# A minibinder against a bacterial nucleotidyltransferase domain

The target is a bacterial protein containing a polymerase beta nucleotidyltransferase domain.

Target sequence: MRKNVISTLKTFLKANSSYYRIAMSFLYGSWIEGFPHIDSDIDLAILFSEDFDSEEYTFSLITDISYRLQKILNREVNIISIYRDFRQPMLYYNAIVSGMPVFIKDEDKFLSLKLYAISQMEDFRILGIPWQIEIAGQVLGR

Starting design: PTRSELIEQLFEATEAAKANPSPQSYQNQKEAFGRVVENIQEDPNTSEDDKREYLDIYGMSQRLDGILPIEAMETTIQLLRRRQ

Predicted structure:
Amino acid sequence: MRKNVISTLKTFLKANSSYYRIAMSFLYGSWIEGFPHIDSDIDLAILFSEDFDSEEYTFSLITDISYRLQKILNREVNIISIYRDFRQPMLYYNAIVSGMPVFIKDEDKFLSLKLYAISQMEDFRILGIPWQIEIAGQVLGR
Amino acid sequence: PTRSELIEQLFEATEAAKANPSPQSYQNQKEAFGRVVENIQEDPNTSEDDKREYLDIYGMSQRLDGILPIEAMETTIQLLRRRQ
Repeated sequence: MRKNVISTLKTFLKANSSYYRIAMSFLYGSWIEGFPHIDSDIDLAILFSEDFDSEEYTFSLITDISYRLQKILNREVNIISIYRDFRQPMLYYNAIVSGMPVFIKDEDKFLSLKLYAISQMEDFRILGIPWQIEIAGQVLGR
Repeated sequence: PTRSELIEQLFEATEAAKANPSPQSYQNQKEAFGRVVENIQEDPNTSEDDKREYLDIYGMSQRLDGILPIEAMETTIQLLRRRQ
């Protein structure tokens, strides 16, 4: 069961990556934690070939991909976009580092992205607990 | 030693630190990584973009007291091997 879902994801993403301009995609969440329920949601993160100017356009791609995958897999598929400004560093780390790659166009770029994701999380952890709370409240733009 | 030999020494030090975590195994890994980075920075055939990327990784290791998380080191080794 789990193996069929993963292979379907990989096949779909490979076949449609050029059409949707997908550079990389990662499975994360309950599917990676080892024991998905039969109806467990599928959590995907997608890095597109570029950060598109229009968030509406990005959302339209995500919606179309999600709809088509839900029809194939008969379960909810939740998709996030990975933006290069790394606006959600913990979420992106969970997908890129802790997750499972299900489509990679360029392995060099994946390894670089993975290191960047680790660096973003380690920079967050390096700030000490007492001053992290205060600095985060006053210096944010981080 | 060649870059390939230095990368292999880094791989061996990383595997040792995974198997037997200790201040000495972490220090051995730190020293092995330093030798790889130094070799890369001195190489005129390595692109400036790649040199900068490895300096960024090295900077991360220095902020972490010279010890990269195992995931980061394994990823770095994969990247080094692909670019040989």

The binder has 84 residues, so every higher residue number below belongs to the target. All structures and binding changes here are computational predictions, not observations.

The binder's third and fourth helices lie against a helical face of the target. I57, A72, T75, Q78 and L79 cover a nonpolar strip formed by target L111, L115 and I118. Around it, E53 hydrogen-bonds to S112, R63 forms a salt bridge with D123, and R82 and R83 pair with D108. Each mutant is compared with the best design so far, called the parent sequence.

1. L64Q+A72S+Q78N+R82L alters loop residue L64, which contacts E122 and I126, and three fourth-helix residues touching I118, L111, E107 and D108. With these mutations, predicted association deteriorates sharply. No reliable binding arrangement emerges. Losing nonpolar surface and a salt bridge together may be responsible.

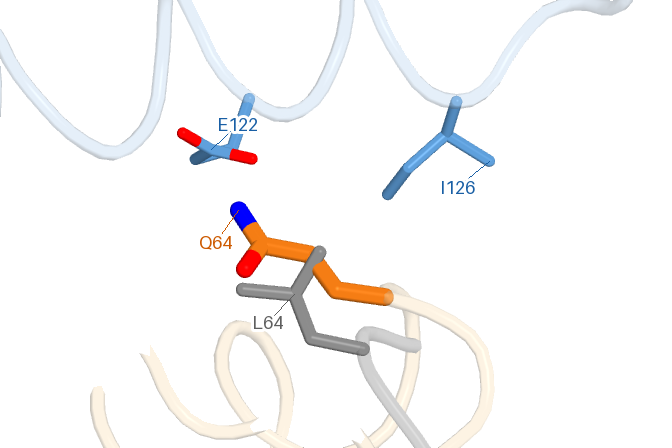
L64Q overlaid on the parent's pose near E122 and I126, with the old side chain gray, the new one orange and target residues blue. Throughout, dashed lines are the polar contacts of just the one model drawn; the text follows the consensus of the predictions, so the two can differ.

2. E53D+I57L+L64Y+T75V changes the partners of S112, L115 and E122/I126, along with the threonine against L111, K114 and L115. The computed effect is strongly unfavorable for binding. L57 and V75 keep their contacts, and Y64 touches I126 and hydrogen-bonds to D123. D53 loses S112, perhaps through shorter reach, but no mutation's share is isolated.

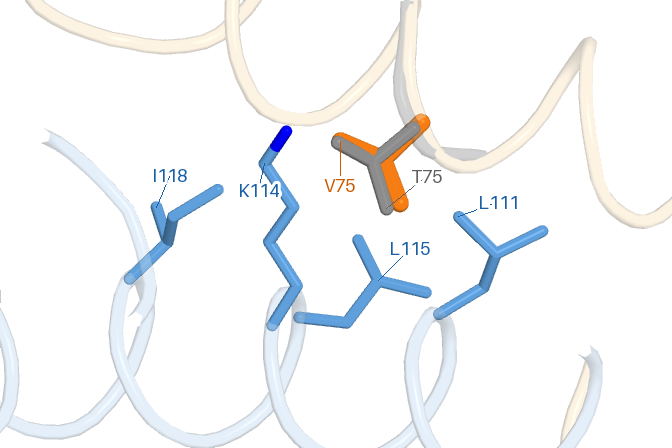
T75V beside target L111, K114, L115 and I118.

3. T75S removes one methyl group from the fourth-helix residue nestled among L111, K114 and L115. Under this mutation, predicted binding is much worse. Serine retains only L115, suggesting that the methyl helps fill this site.

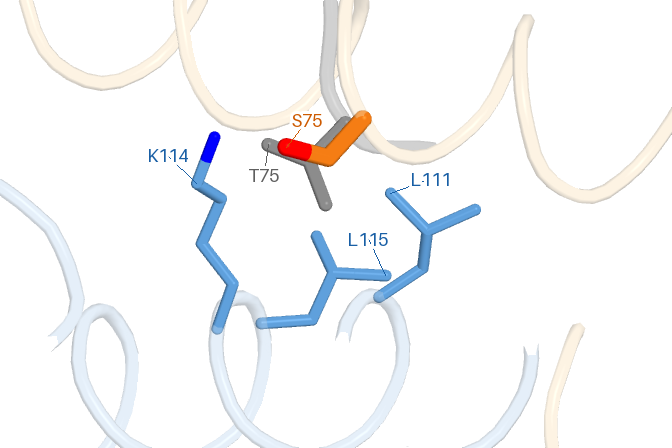
T75S beside target L111, K114 and L115.

4. L64K+T75L+T76W+Q78Y puts a charge in the loop beside E122 and I126 and enlarges three residues along the L111–L115 stretch, where T76 only grazes L115. Judged against the parent sequence, the modelled hold is far looser. The binder cannot be placed reliably, possibly because the added bulk crowds closely fitted helices.

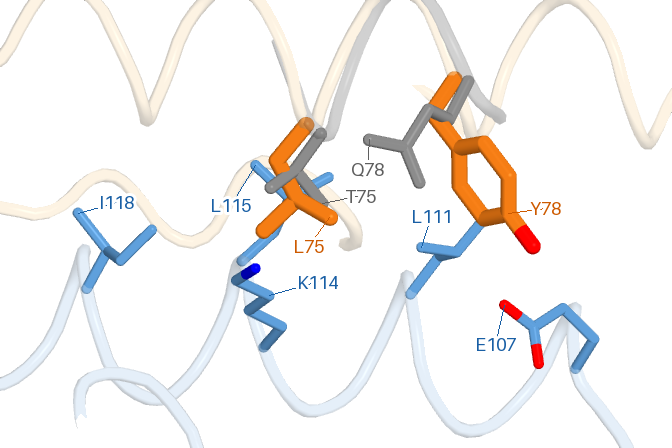
T75L+Q78Y overlaid on the parent's pose near L111, K114 and L115.

5. Y26F+I40V+R63K+E71Q changes two second-helix residues without target contacts, the arginine paired with D123, and a glutamate skimming Y93, V97 and I118. The set is predicted to benefit binding and becomes the parent sequence. The pose shifts: Q71 hydrogen-bonds to Y93 and rests on I118, L68 gains Y93 and I118, and L64 trades I126 for I118. K63 lacks the salt bridge, and P69 leaves E122. A neutral amide may suit this largely nonpolar patch better than a carboxylate, although the four mutations share the credit.

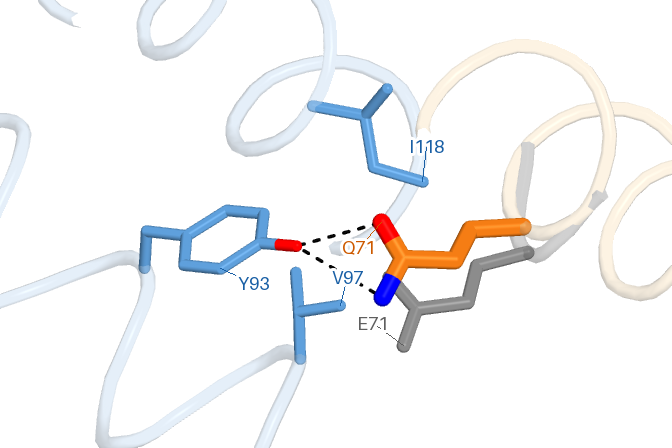
E71Q beside target Y93, V97 and I118.

6. L68I+L79H+R82E+R83H alters fourth-helix L68, against Y93, I118 and E122, plus the three residues around D108. This binder is a far weaker predicted hit than its parent, and its placement is uncertain. Replacing both arginines, one with an acid, probably spoils the charge match with E107 and D108.

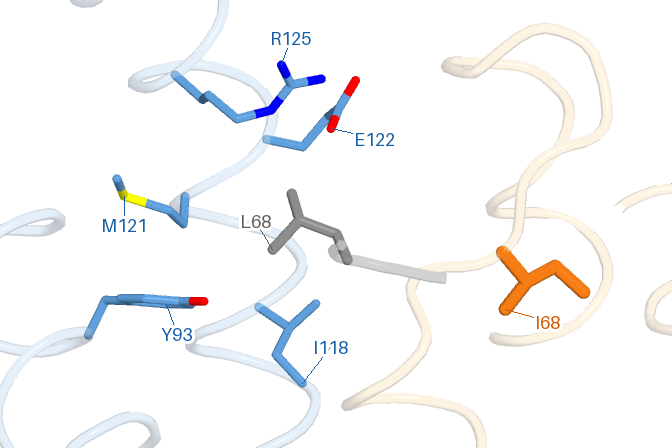
L68I overlaid on the parent's pose near Y93, I118 and E122.

7. D50T+E53Q+D65L+P69L removes three acids and a proline. E53 bonds to S112, D65 brushes E122 and R125, and the others have no lasting target contact. Modelled association deteriorates greatly, leaving no dependable pose. A weakened S112 bond or a disturbed loop could contribute, but the causes cannot be separated.

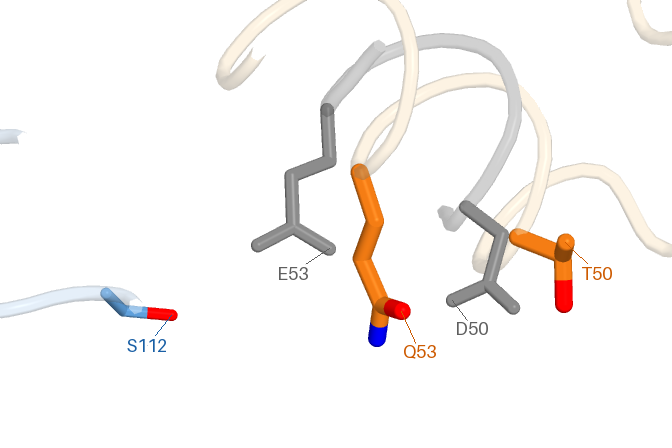
E53Q+D50T overlaid on the parent's pose near S112.

8. E53D+L68I+T75F+T76L shortens the partner of S112, reshapes the leucine against Y93, I118 and E122, and enlarges both threonines near L115. The predicted effect on binding is highly unfavorable. No convincing complex forms, and a phenyl ring at position 75 may simply be too large.

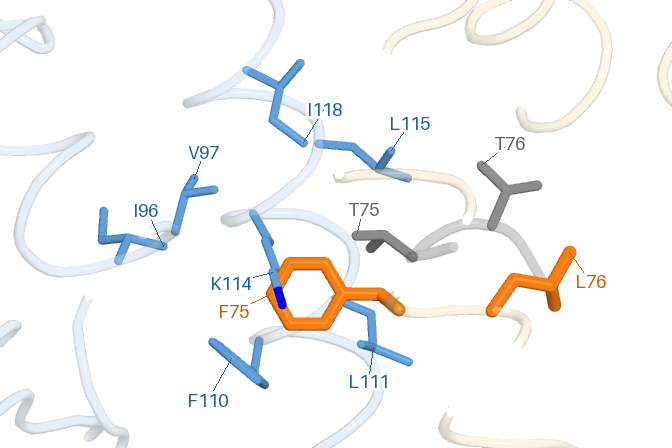
T75F+T76L overlaid on the parent's pose near L111, K114, L115 and I118.

9. L68W+T76I+L79R+R82T runs along the fourth helix, changing contacts with Y93, I118 and E122 at one end, L115 midway, and E107, D108 and L111 at the other. Computed binding is much worse, with the pose unresolved. Arginine at 79 evidently does not offset the other changes, and may itself suit L111 poorly.

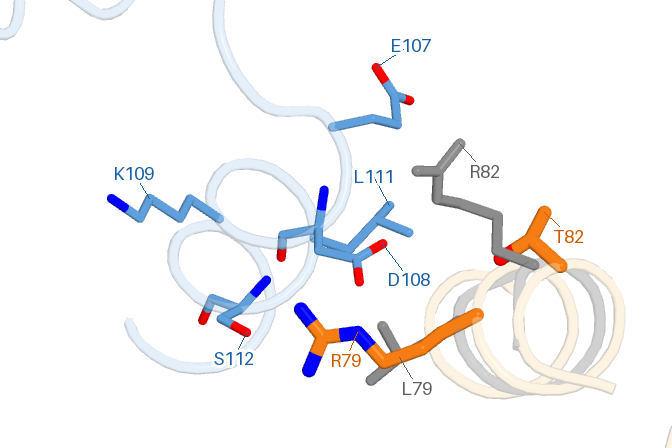
L79R+R82T overlaid on the parent's pose near E107, D108 and L111.

10. R3K exchanges one basic residue for another in the first helix, away from the interface. The mutant's predicted hold is looser than the parent's. Lysine makes no lasting target contact either, so the contacts do not explain the result.

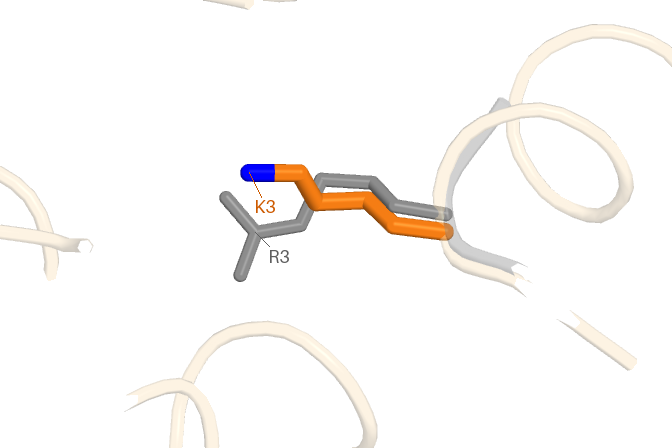
R3K, with the parent overlaid on the mutant's pose and no target residue nearby.

11. T46V replaces a hydroxyl with a methyl in a loop residue that does not engage the target. It is predicted to be very detrimental to binding. V46 stays clear of the target, yet L64 loses I118. The effect is presumably indirect, perhaps through the loop's support of the third helix.

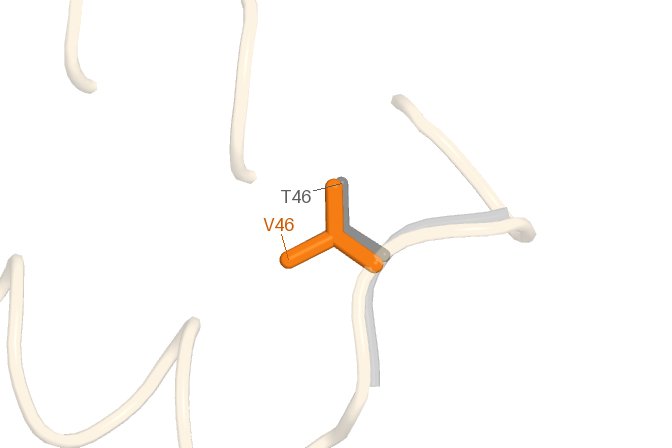
T46V, with the parent overlaid on the mutant's pose and no target residue nearby.

12. L64R introduces a positive charge where the loop leucine meets I118 and E122. The binder is a much weaker hit by prediction. Its pose shifts, and arginine only brushes E122 and D123. Nearby acids apparently cannot repay the loss of leucine's compact nonpolar contact.

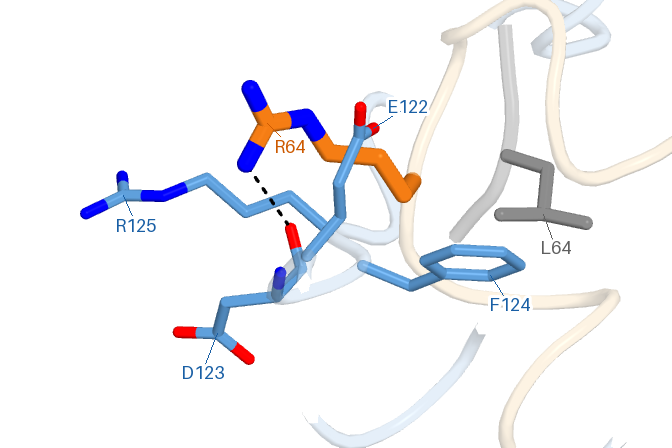
L64R near E122 and D123, with the parent overlaid on the mutant's pose.

13. T75I puts a larger, wholly nonpolar side chain among L111, K114 and L115. Predicted association deteriorates markedly. Isoleucine keeps all three contacts, but L68 loses Y93. Together with T75S, this suggests a site fitted to threonine's size, and perhaps its hydroxyl.

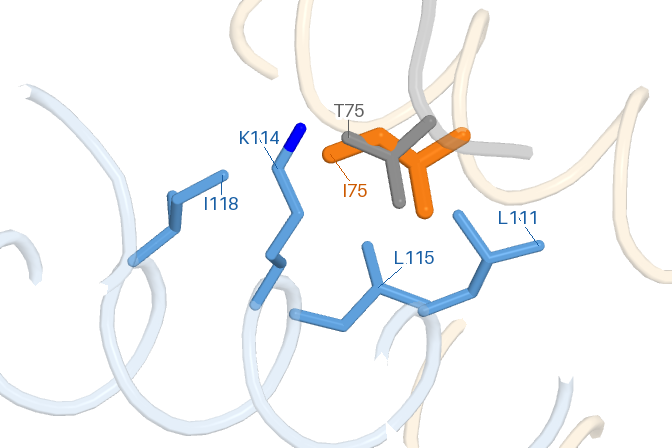
T75I beside target L111, K114, L115 and I118.

14. A72G deletes the fourth-helix methyl group that rests against I118. The modelled effect is strongly unfavorable for binding, and no trustworthy pose remains. Glycine probably both leaves a gap and destabilizes the helix.

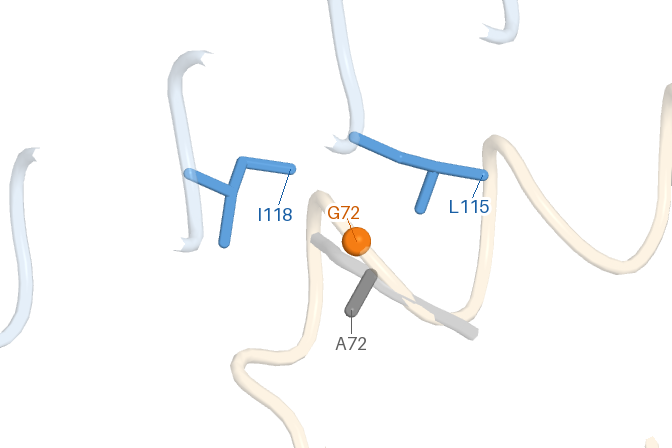
A72G overlaid on the parent's pose near L115 and I118.

15. E53M+D65N+T75V+R82E changes the S112 partner, the loop acid near E122 and R125, the threonine among L111, K114 and L115, and an arginine paired with D108. Predicted binding is far worse, without a dependable docking arrangement. Methionine cannot reproduce the hydrogen bond and E82 would face acids, so either may contribute.

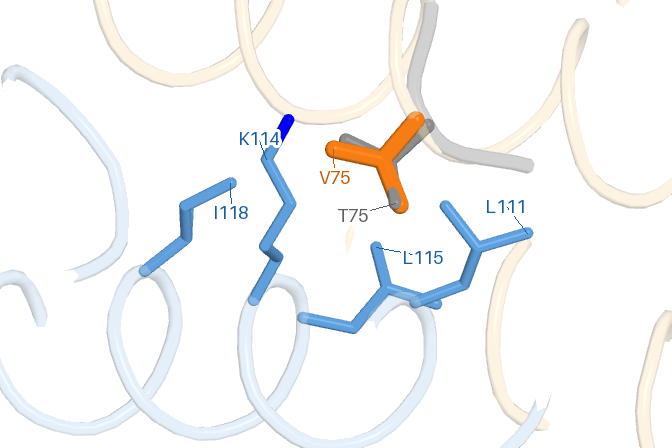
T75V beside target L111, K114, L115 and I118.

16. L68Y places an aromatic ring where leucine contacts Y93, I118 and E122. Against the parent sequence, the computed hold is looser. Tyrosine merely grazes L115, and L64 loses I118. The rigid ring seems unable to occupy leucine's niche.

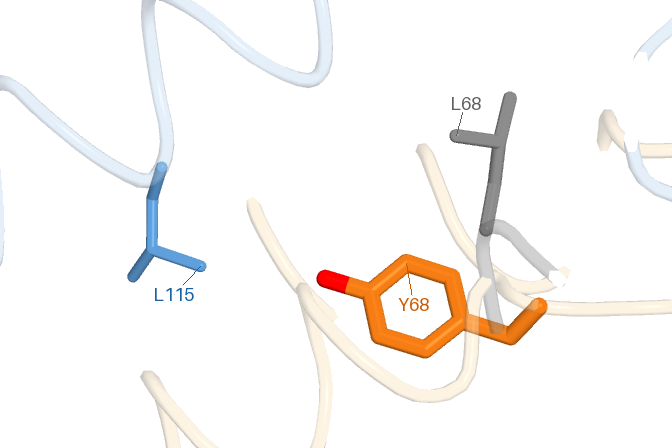
L68Y near L115, with the parent overlaid on the mutant's pose.

17. P69L alone replaces a proline early in the fourth helix that has no lasting target contact. It is predicted to be highly beneficial for binding and is carried forward. L69 does not engage the target either, but Q71 now also lies against Y93 and V97. Removing proline's backbone constraint may let the helix settle closer. The companion mutations in mutant 7 evidently masked this benefit.

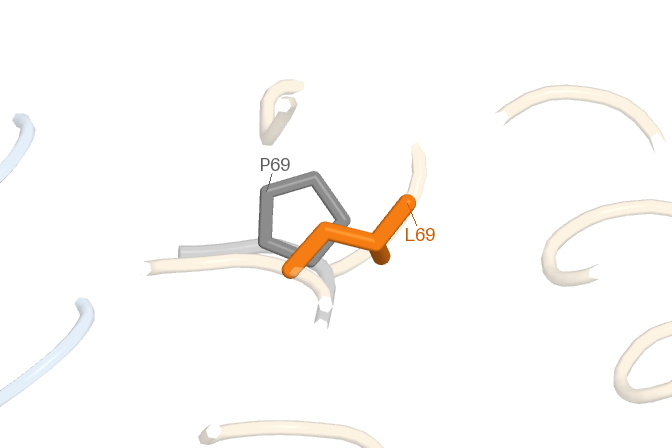
P69L, with no target residue nearby.

18. R52E+Y54M+Q71E+Q78E changes two third-helix residues without target contacts and acidifies two glutamines: Q71, against Y93, V97 and I118, and Q78, against L111. This binder is a weaker predicted hit than its parent. E71 loses Y93, E78 sits close to the like-charged E107, and R83 loses its salt bridge with D108. Both new interface charges are plausible causes.

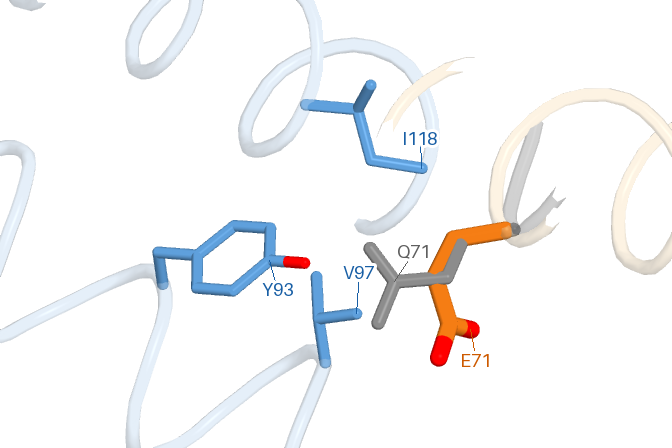
Q71E beside target Y93, V97 and I118.

The best design is mutant 17, which carries Y26F+I40V+R63K+P69L+E71Q. It is predicted to bind far better than the starting design, with a confidently modelled interface.

Final sequence: PTRSELIEQLFEATEAAKANPSPQSFQNQKEAFGRVVENVQEDPNTSEDDKREYLDIYGMSQKLDGILLIQAMETTIQLLRRRQ

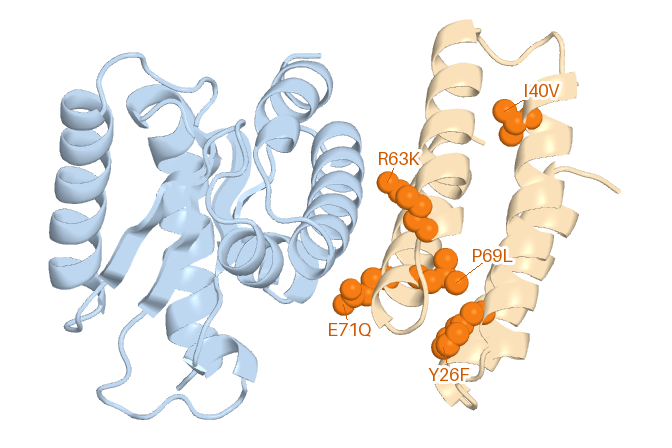
The final complex, with the target pale blue, the binder pale orange and side chains differing from the start as orange spheres.

The predictions favor a closely fitted cover over target L111, L115 and I118, extending to Y93 and V97. Single mutations support threonine at binder position 75, alanine at 72, and leucines at 64 and 68. They also favor leucine over proline at 69 and threonine over valine at 46, although neither position contacts the target. I57, M60 and L79 complete the nonpolar surface, without having been tested individually.

Evidence for the polar contacts comes from combined mutations. It favors glutamine at 71 for Y93, neutral glutamine at 78, glutamate at 53 for S112, and arginines at 82 and 83 for D108. The predictions argue against acids facing E107 and D108, arginine at 64, tyrosine at 68, glycine at 72, and either shrinking or enlarging residue 75.